Reading the interface of a minibinder against a Bacillus BppU protein

A lysine on one strand stood out at this site: the starting binder paired with its charge, packed against it and hydrogen-bonded to its backbone. It belonged to the target, a BppU family phage baseplate upper protein from Bacillus. Every structure and binding effect here was computed, not measured.

Target sequence: MTNQLFKNGVLPFVVDAYDQSVYDSKIVFSTQDIGTAKLVFQMRKDGVPLPLSAVDGKFVLSFNNGSKNVRNITLIDKVEGIAEYVLDNDEIKLYGKVQASLNLYYRNGQALSVHEFTFEIDRNLIDQEHCPGSGILY

Starting minibinder, 91 residues: SKDYLLELEVSKDGKKKIFNFYIPIAEGLSDEEILRKIGKSVREARKIAEKILKERPEFSKATLTIFEVKDGKAIIKETGDVNDEKFKKLQ

Co-folded model of the target and the binder:
Amino acid sequence: MTNQLFKNGVLPFVVDAYDQSVYDSKIVFSTQDIGTAKLVFQMRKDGVPLPLSAVDGKFVLSFNNGSKNVRNITLIDKVEGIAEYVLDNDEIKLYGKVQASLNLYYRNGQALSVHEFTFEIDRNLIDQEHCPGSGILY
Amino acid sequence: SKDYLLELEVSKDGKKKIFNFYIPIAEGLSDEEILRKIGKSVREARKIAEKILKERPEFSKATLTIFEVKDGKAIIKETGDVNDEKFKKLQ
């Protein structure tokens, strides 16, 4: 069986301090990265990995077409502070600059941190035969 | 029940900075409890906006948007300047 290789965009976050800057991650996916465009969140606090056992996260994506999604993240390694998000099929088609926000909070609802960054989805010009400029591919 | 998302945008002359505040609504909360949670987040966001506008002259405008989160989508419920009466009434 052929395994699908992920394109990993790795994002180290430090949970200690208020950070109001939009961080340009320089991560670039393609509209062809269907089911394989993975954002990996590496969360640290006080110089060590942030334990995720009592932490929840919401991932907010604002796309170039004005739409906004709020998604759950997947906790991969609660001890090492690792979580991830794989863009779904409707999201990977929305090429352009994406503004994203990872919102961490405790299970009681108390806010923990907010991490804002940008990444990009590049248009695959070879597949752009039907609707140029729409921001959506078939 | 529905969750909420609060967005604060501070801006001037094309330069902007955006803050998102997720507001989870636990099952079984009364309408009064929900409004109190939203109001608390609005107060916190307005304090951040006030501090930024005072301390960073590269920003001069602050816009607040309340979204209702439904099926993974954020749907606008209220938007306007942070000093609009509709946001002051939530405090």
């Amino acid at each position: 069986m052929t395994n699908q290789l992920f394109k990993n965009g790795v994002l180290p976050f430090v949970v200690d301090a208020y950070d109001q800057s939009v961080y340009d991650s320089k991560i670039v996916f393609s509209t062809q990265d269907i089911g394989t465009a993975k954002l990996v969140f590496q969360m640290r606090k006080d110089g060590v990995p942030l334990p995720l056992s009592a932490v929840d996260g919401k991932f907010v994506l604002s796309f170039n077409n004005g739409s906004k999604n709020v998604r759950n993240i997947t906790l991969i390694d609660k001890v090492e502070g690792i979580a991830e998000y794989v863009l779904d099929n409707d999201e990977i088609k929305l090429y352009g600059k994406v503004q994203a926000s990872l919102n961490l909070y405790y299970r009681n609802g108390q806010a923990l941190s907010v991490h804002e960054f940008t990444f990009e989805i590049d248009r695959n010009l070879i597949d752009q035969e039907h609707c140029p400029g729409s921001g959506i591919l078939y | 029940s529905k969750d909420y998302l609060l967005e604060l945008e501070v801006s001037k002359d094309g330069k902007k900075k955006i803050f998102n505040f997720y507001i989870p609504i636990a099952e079984g909360l009364s309408d009064e409890e929900i409004l109190r949670k939203i109001g608390k987040s609005v107060r916190e966001a307005r304090k951040i906006a006030e501090k930024i506008l005072k301390e960073r002259p590269e920003f001069s405008k602050a816009t607040l948007t309340i979204f209702e989160v439904k099926d993974g989508k954020a749907i606008i419920k209220e938007t306007g300047d942070v000093n609009d009466e509709k946001f002051k009434k939530l405090q």

That lysine, target K68, met binder E7, F67 and A74. Binder L5 rested on target V60, and binder Y22 lay against target K58, V70, N103 and Y105. Each candidate was made from the best design so far, called the baseline.

1. The Y22->H mutation was predicted to compromise affinity severely. On the binder's second strand, tyrosine had spanned target K58, V70, N103 and Y105, whereas histidine gave no reliable pose. The smaller, more polar ring probably covered that surface poorly.

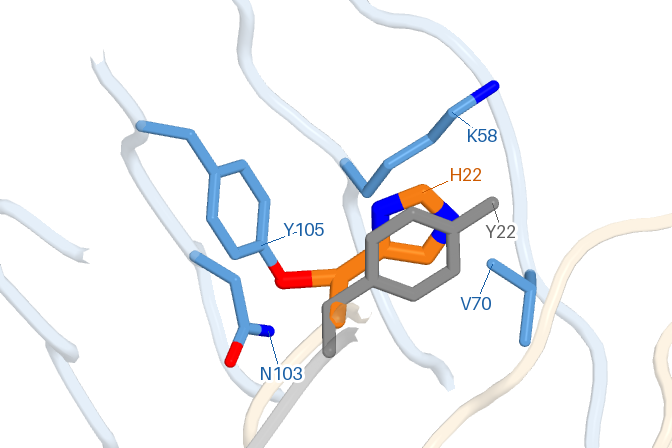
Y22->H, with the old side chain gray, the new one orange and target K58, V70, N103 and Y105 blue. The close-ups each come from a single predicted structure, whose polar contacts are dashed; the description keeps to bonds found in a majority of the models.

2. In the model, L5->F, Y22->L, V69->T and A74->L rendered the binder far less sticky toward the target. The original strand residues had collectively covered target V60, K68, V70 and their neighbours. This candidate could not be placed with confidence, and no single mutation could be blamed.

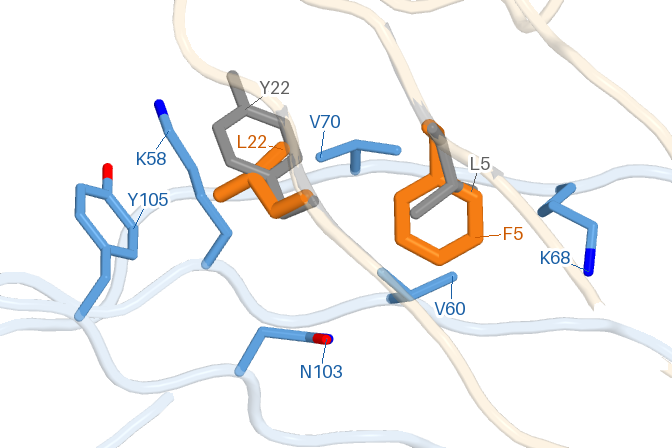
Y22->L and L5->F, laid onto the earlier pose beside target K58, V60, V70 and Y105.

3. L5->G in the binder: predicted to be a far poorer binder than the baseline. Leucine on the first strand had leaned on target V60, and no convincing complex remained without it. Glycine removed that nonpolar side chain and may also have loosened the strand.

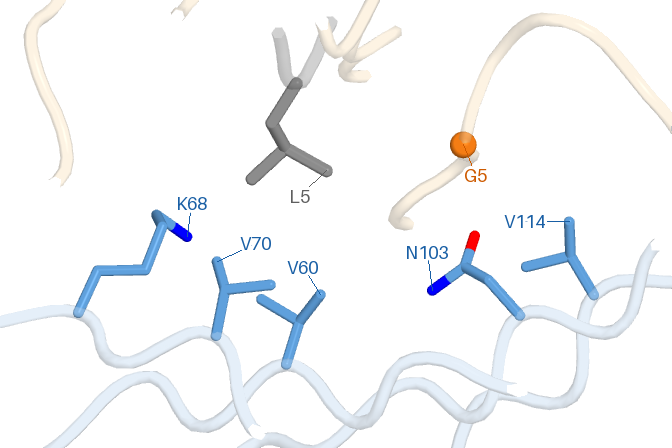
L5->G, laid onto the earlier pose near target V60, K68 and V70.

4. Given L5->T, the binder was expected to bind the target much worse. Threonine generally suits strands, yet it too left the pose uncertain. This suggested that leucine's hydrophobic reach toward target V60 mattered in the starting arrangement.

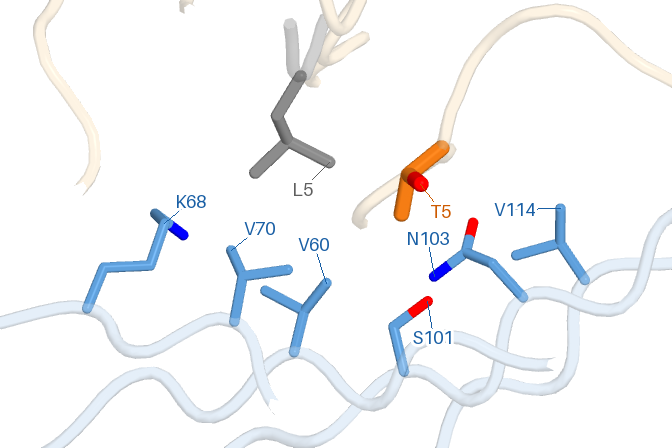
L5->T, laid onto the earlier pose near target V60, V70 and S101.

5. The I48->R mutation was predicted to spare affinity for the target. Neither residue at this position in the first helix made a lasting target contact, which may explain why the added charge mattered so little. The baseline kept isoleucine.

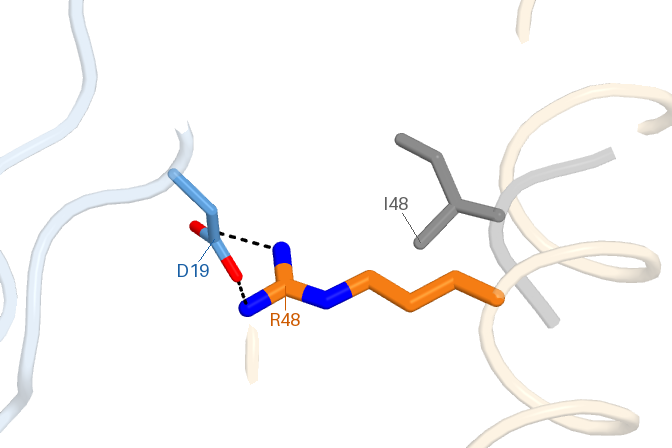
I48->R, shown with target D19.

6. As modelled, I52->L left the binder about as sticky as before. This conservative exchange, also in the first helix, engaged no target residue consistently before or after, and it was not kept.

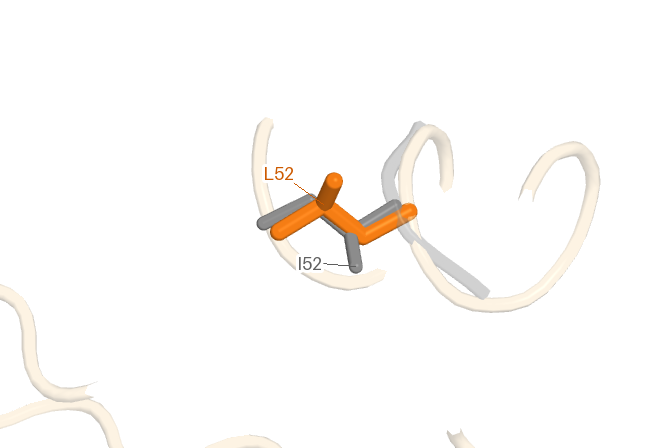
I52->L, with the old binder laid onto the new pose and no target residue close enough to draw.

7. E7->Y in the binder: a poorer binder than the baseline, by prediction. The first-strand glutamate had formed a salt bridge with target K68. Tyrosine offered no negative charge and yielded no dependable pose, so the ion pair probably helped position the binder.

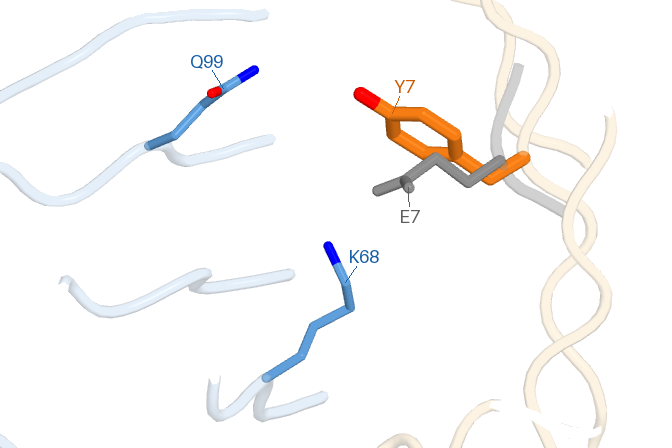
E7->Y, shown with target K68 and Q99.

8. With V69->L, the binder was expected to bind worse. This third-strand position still touched target V70, but binder Y22 no longer did. The longer leucine may have crowded a surface that valine had shared with the ring.

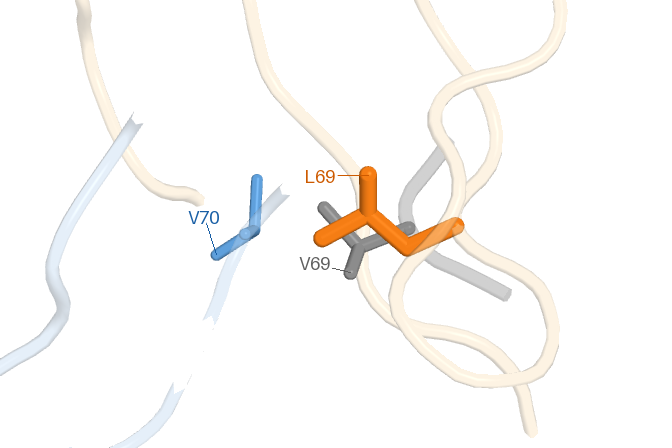
V69->L beside target V70.

9. The F19->P mutation boosted predicted affinity, and this candidate became the baseline. In a binder loop, phenylalanine had made a backbone hydrogen bond to target E116, while proline nestled against target A111, S113 and V114. The pose shifted, bringing binder K17 onto target E116 and giving binder N20 packing and a backbone hydrogen bond with target N103. Binder L5 eased off target V60, and binder K73 lost its hydrogen bond to target N69. Proline's rigid ring plausibly shaped the loop to fit the target's strands.

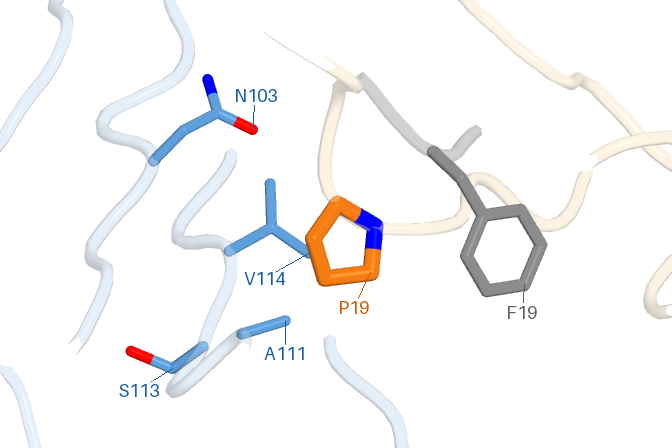
F19->P near target N103, A111, S113 and V114, with the old binder laid onto the new pose.

10. In the calculation, P19->F, A26->P, L64->I and K86->I made the binder less sticky. The restored phenylalanine lay on target Q20, away from proline's patch, and in the shifted pose binder N20 lost its backbone hydrogen bond to target Y105. The other mutated positions had no steady target contacts, so the reversion was the likeliest cause, though it was not isolated.

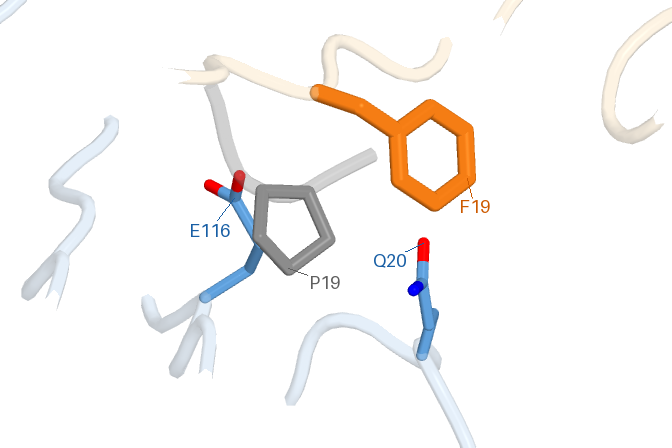
P19->F near target Q20 and E116, with the old binder laid onto the new pose.

11. L5->I, E7->Q, K17->L and F21->L in the binder: computed to be far poorer than the baseline. Binder E7 had paired with target K68 and binder K17 had rested on target E116, while binder L5 and F21 only grazed the surface. No trustworthy pose emerged. Losing the salt bridge may have contributed, but the effects could not be separated.

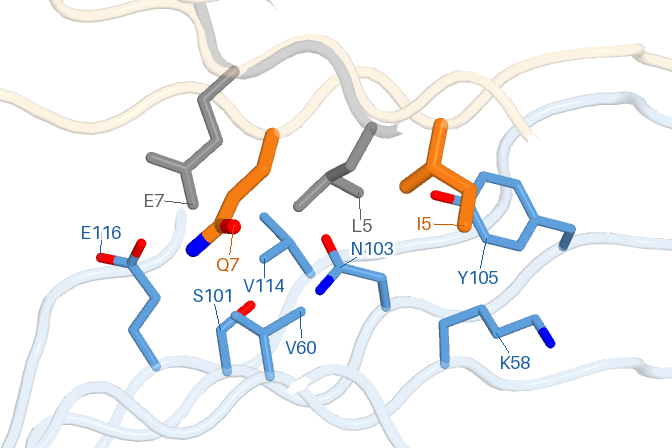
L5->I and E7->Q, laid onto the earlier pose near target V60, S101, N103 and E116.

12. Given L5->I, K16->R, F67->E and G72->Y, the binder was predicted to bind worse. The new contacts looked attractive: isoleucine met target V70, glutamate formed a salt bridge with target K68, and tyrosine covered target N69 and R71. Arginine traded a salt bridge with target D19 for contacts with target A17 and Y18. However, binder N20 lost its backbone hydrogen bonds to target N103 and Y105, and binder Y22 left target V70. Those losses may have outweighed the gains.

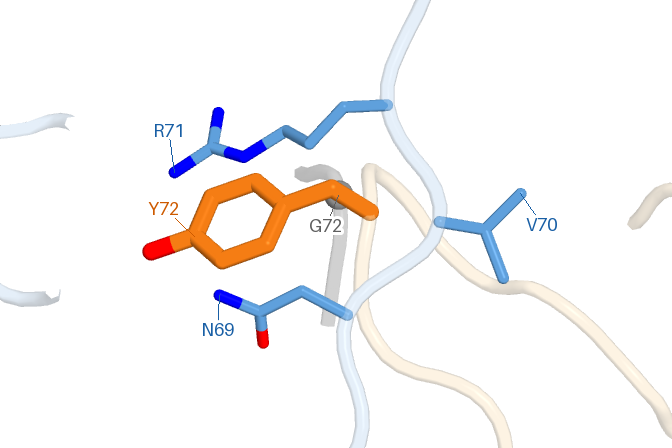
G72->Y beside target N69, V70 and R71.

13. The I18->T mutation compromised modelled affinity. This loop isoleucine had no stable target contact, and threonine merely brushed target E116. The pose moved, however, pulling binder P19 off target A111 and V114, so the cost was probably indirect.

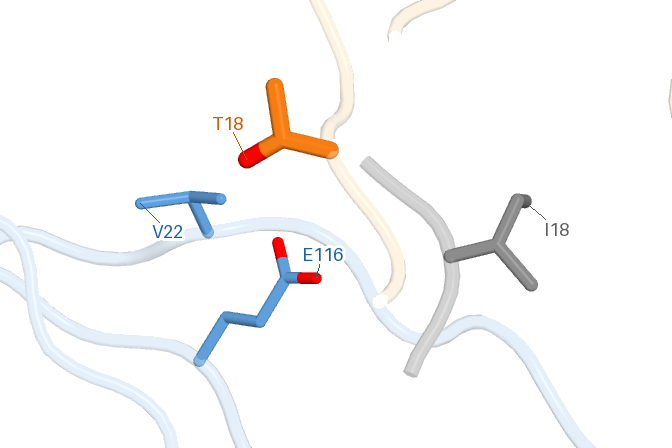
I18->T near target V22 and E116, with the old binder laid onto the new pose.

14. In the prediction, P19->K rendered the binder less sticky. Lysine exchanged proline's packing for a salt bridge with target D19, and as the binder shifted, its N20 lost the backbone hydrogen bonds to target N103 and Y105. An ion pair apparently could not replace a well-seated loop.

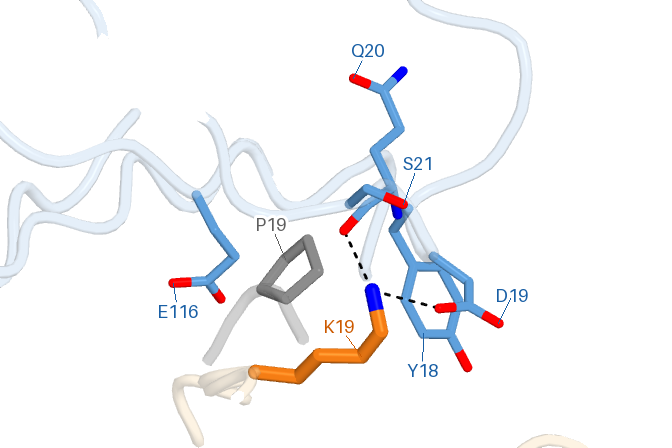
P19->K near target Y18, D19, Q20 and E116, with the old binder laid onto the new pose.

15. L5->V, P19->L, Y22->E and D71->Y in the binder: expected to be much poorer than the baseline. Binder L5 and D71 had only skimmed the target, but the proline had covered target A111, S113 and V114, and the tyrosine target K58 and V70. Removing both rings was a plausible, unproven reason why no credible pose remained.

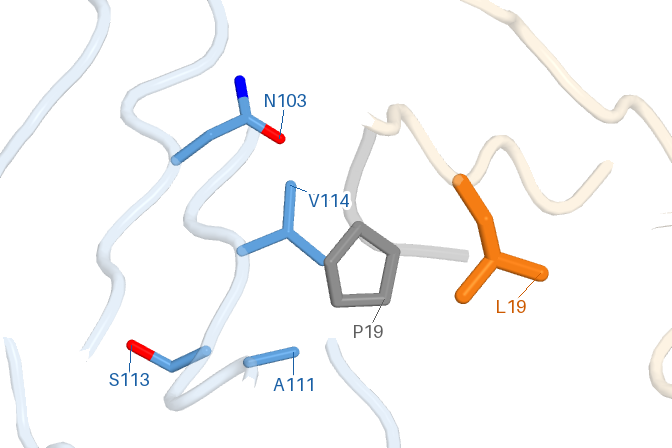
P19->L, laid onto the earlier pose near target N103, A111, S113 and V114.

16. With I18->T, N20->D, Y22->F and I76->P, the binder was predicted to bind better, and all four entered the baseline. Aspartate preserved the backbone hydrogen bonds to target N103 and Y105. Phenylalanine stayed on target K58 and V70, suggesting that tyrosine's hydroxyl was dispensable. Threonine lightly touched target A111 and V114, and position 76 made no steady contact. Nearby, binder P19 gained target N103, while binder K16 hydrogen-bonded to target S101 and replaced binder K17 against target E116. No mutation could be credited individually, and I18->T had been unfavourable alone.

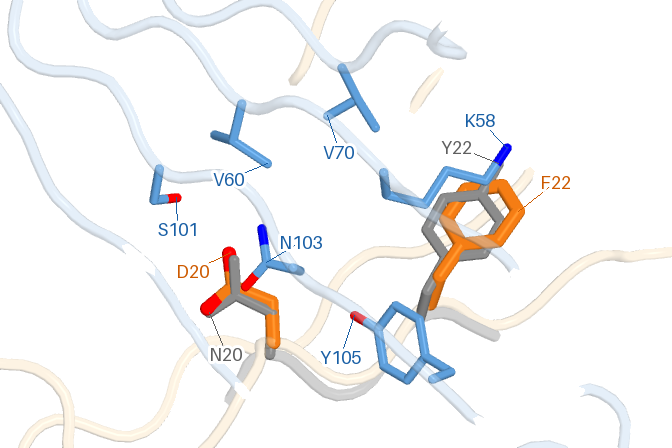
N20->D and Y22->F, shown with target K58, V70, N103 and Y105.

17. The S60->D mutation lowered computed affinity. Neither loop residue held a target contact, yet binder K16 lost its hydrogen bond to target S101 and ceded its packing on target E116 to binder K17. Binder P19 also left target N103. The contacts did not explain how position 60 caused this.

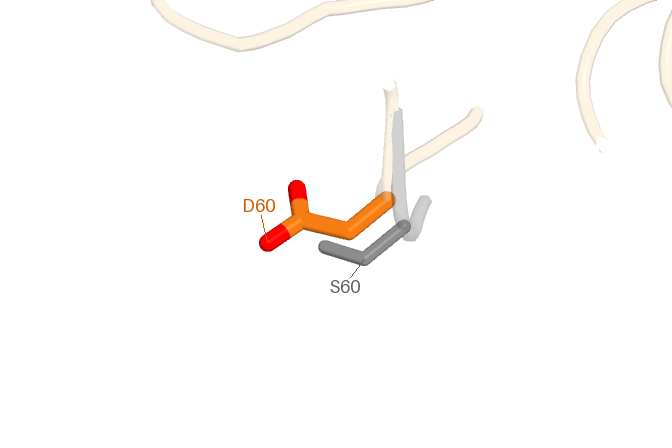
S60->D, with no target residue close enough to draw.

18. Modelled on the newer baseline, P19->K again made the binder less sticky. Proline had fitted against target N103, Y105, A111, S113 and V114, whereas lysine formed a salt bridge with target E116. The pose shifted and binder D20 lost its backbone hydrogen bond to target N103, again suggesting that loop shape mattered more than charge.

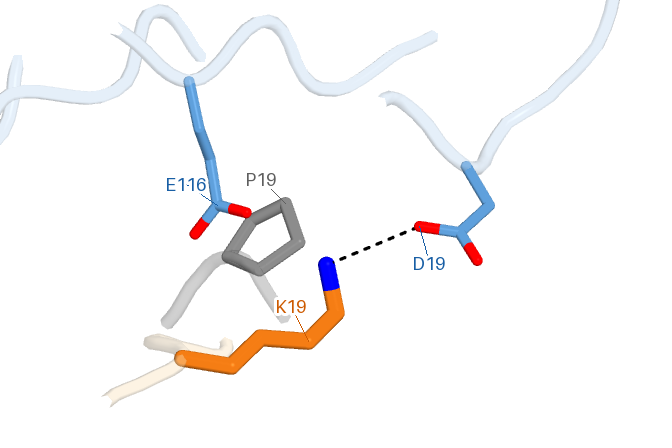
P19->K near target D19 and E116, with the old binder laid onto the new pose.

19. L5->M, G14->Y, K16->Y and D20->V in the binder: predicted to be on par with the baseline, which stayed unchanged. Methionine reached target V70, and valine added target V60 while retaining the backbone hydrogen bonds to target N103 and Y105. Both tyrosines made only glancing contacts, and binder K16's hold on target S101, V114 and E116 vanished, although binder K17 paired with that glutamate. Gains and losses may have cancelled.

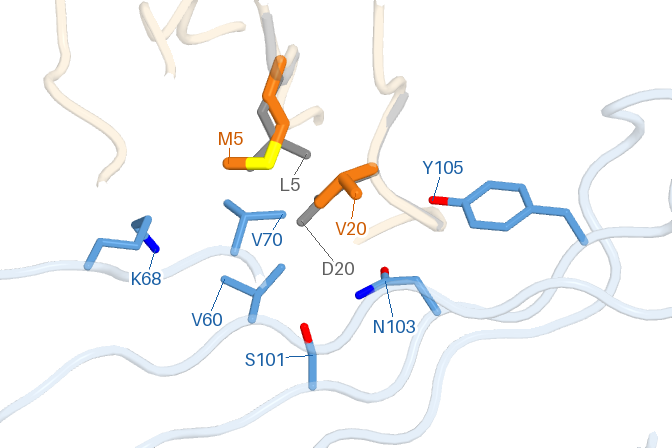
D20->V and L5->M, shown with target V60, V70, N103 and Y105.

The best design was candidate 16, carrying I18->T, F19->P, N20->D, Y22->F and I76->P. It was predicted to bind far better than the start, with a confidently modelled interface.

Final sequence: SKDYLLELEVSKDGKKKTPDFFIPIAEGLSDEEILRKIGKSVREARKIAEKILKERPEFSKATLTIFEVKDGKAIPKETGDVNDEKFKKLQ

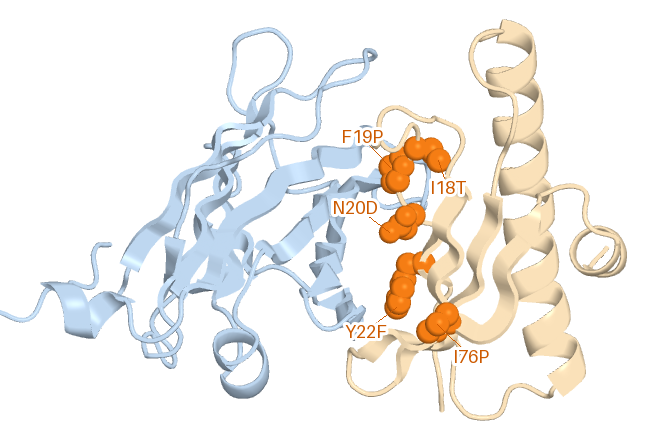
The final complex, with the target pale blue, the binder pale orange and side chains that differ from the start as orange spheres.

The predictions favoured a binder loop seated against the target's strands. Proline at binder position 19 supplied compact packing around target A111, S113 and V114, where phenylalanine and lysine did worse. Binder position 20 made backbone hydrogen bonds to target N103 and Y105 whether it held asparagine, aspartate or valine. Binder K16 added contacts with target S101 and E116, but was replaceable alongside other mutations.

Across the binder's strands, the predictions favoured an acidic residue at 7 for target K68, phenylalanine or tyrosine at 22 for target K58 and V70, and valine over leucine at 69. Binder F67 covered target K68, while binder G72 and A74 paired backbone to backbone with target V70 and K68. The changes to avoid were shrinking binder L5, at least in the starting pose, putting histidine at 22, removing the charge at 7, and adding side-chain contacts at the expense of the loop's packing and backbone hydrogen bonds.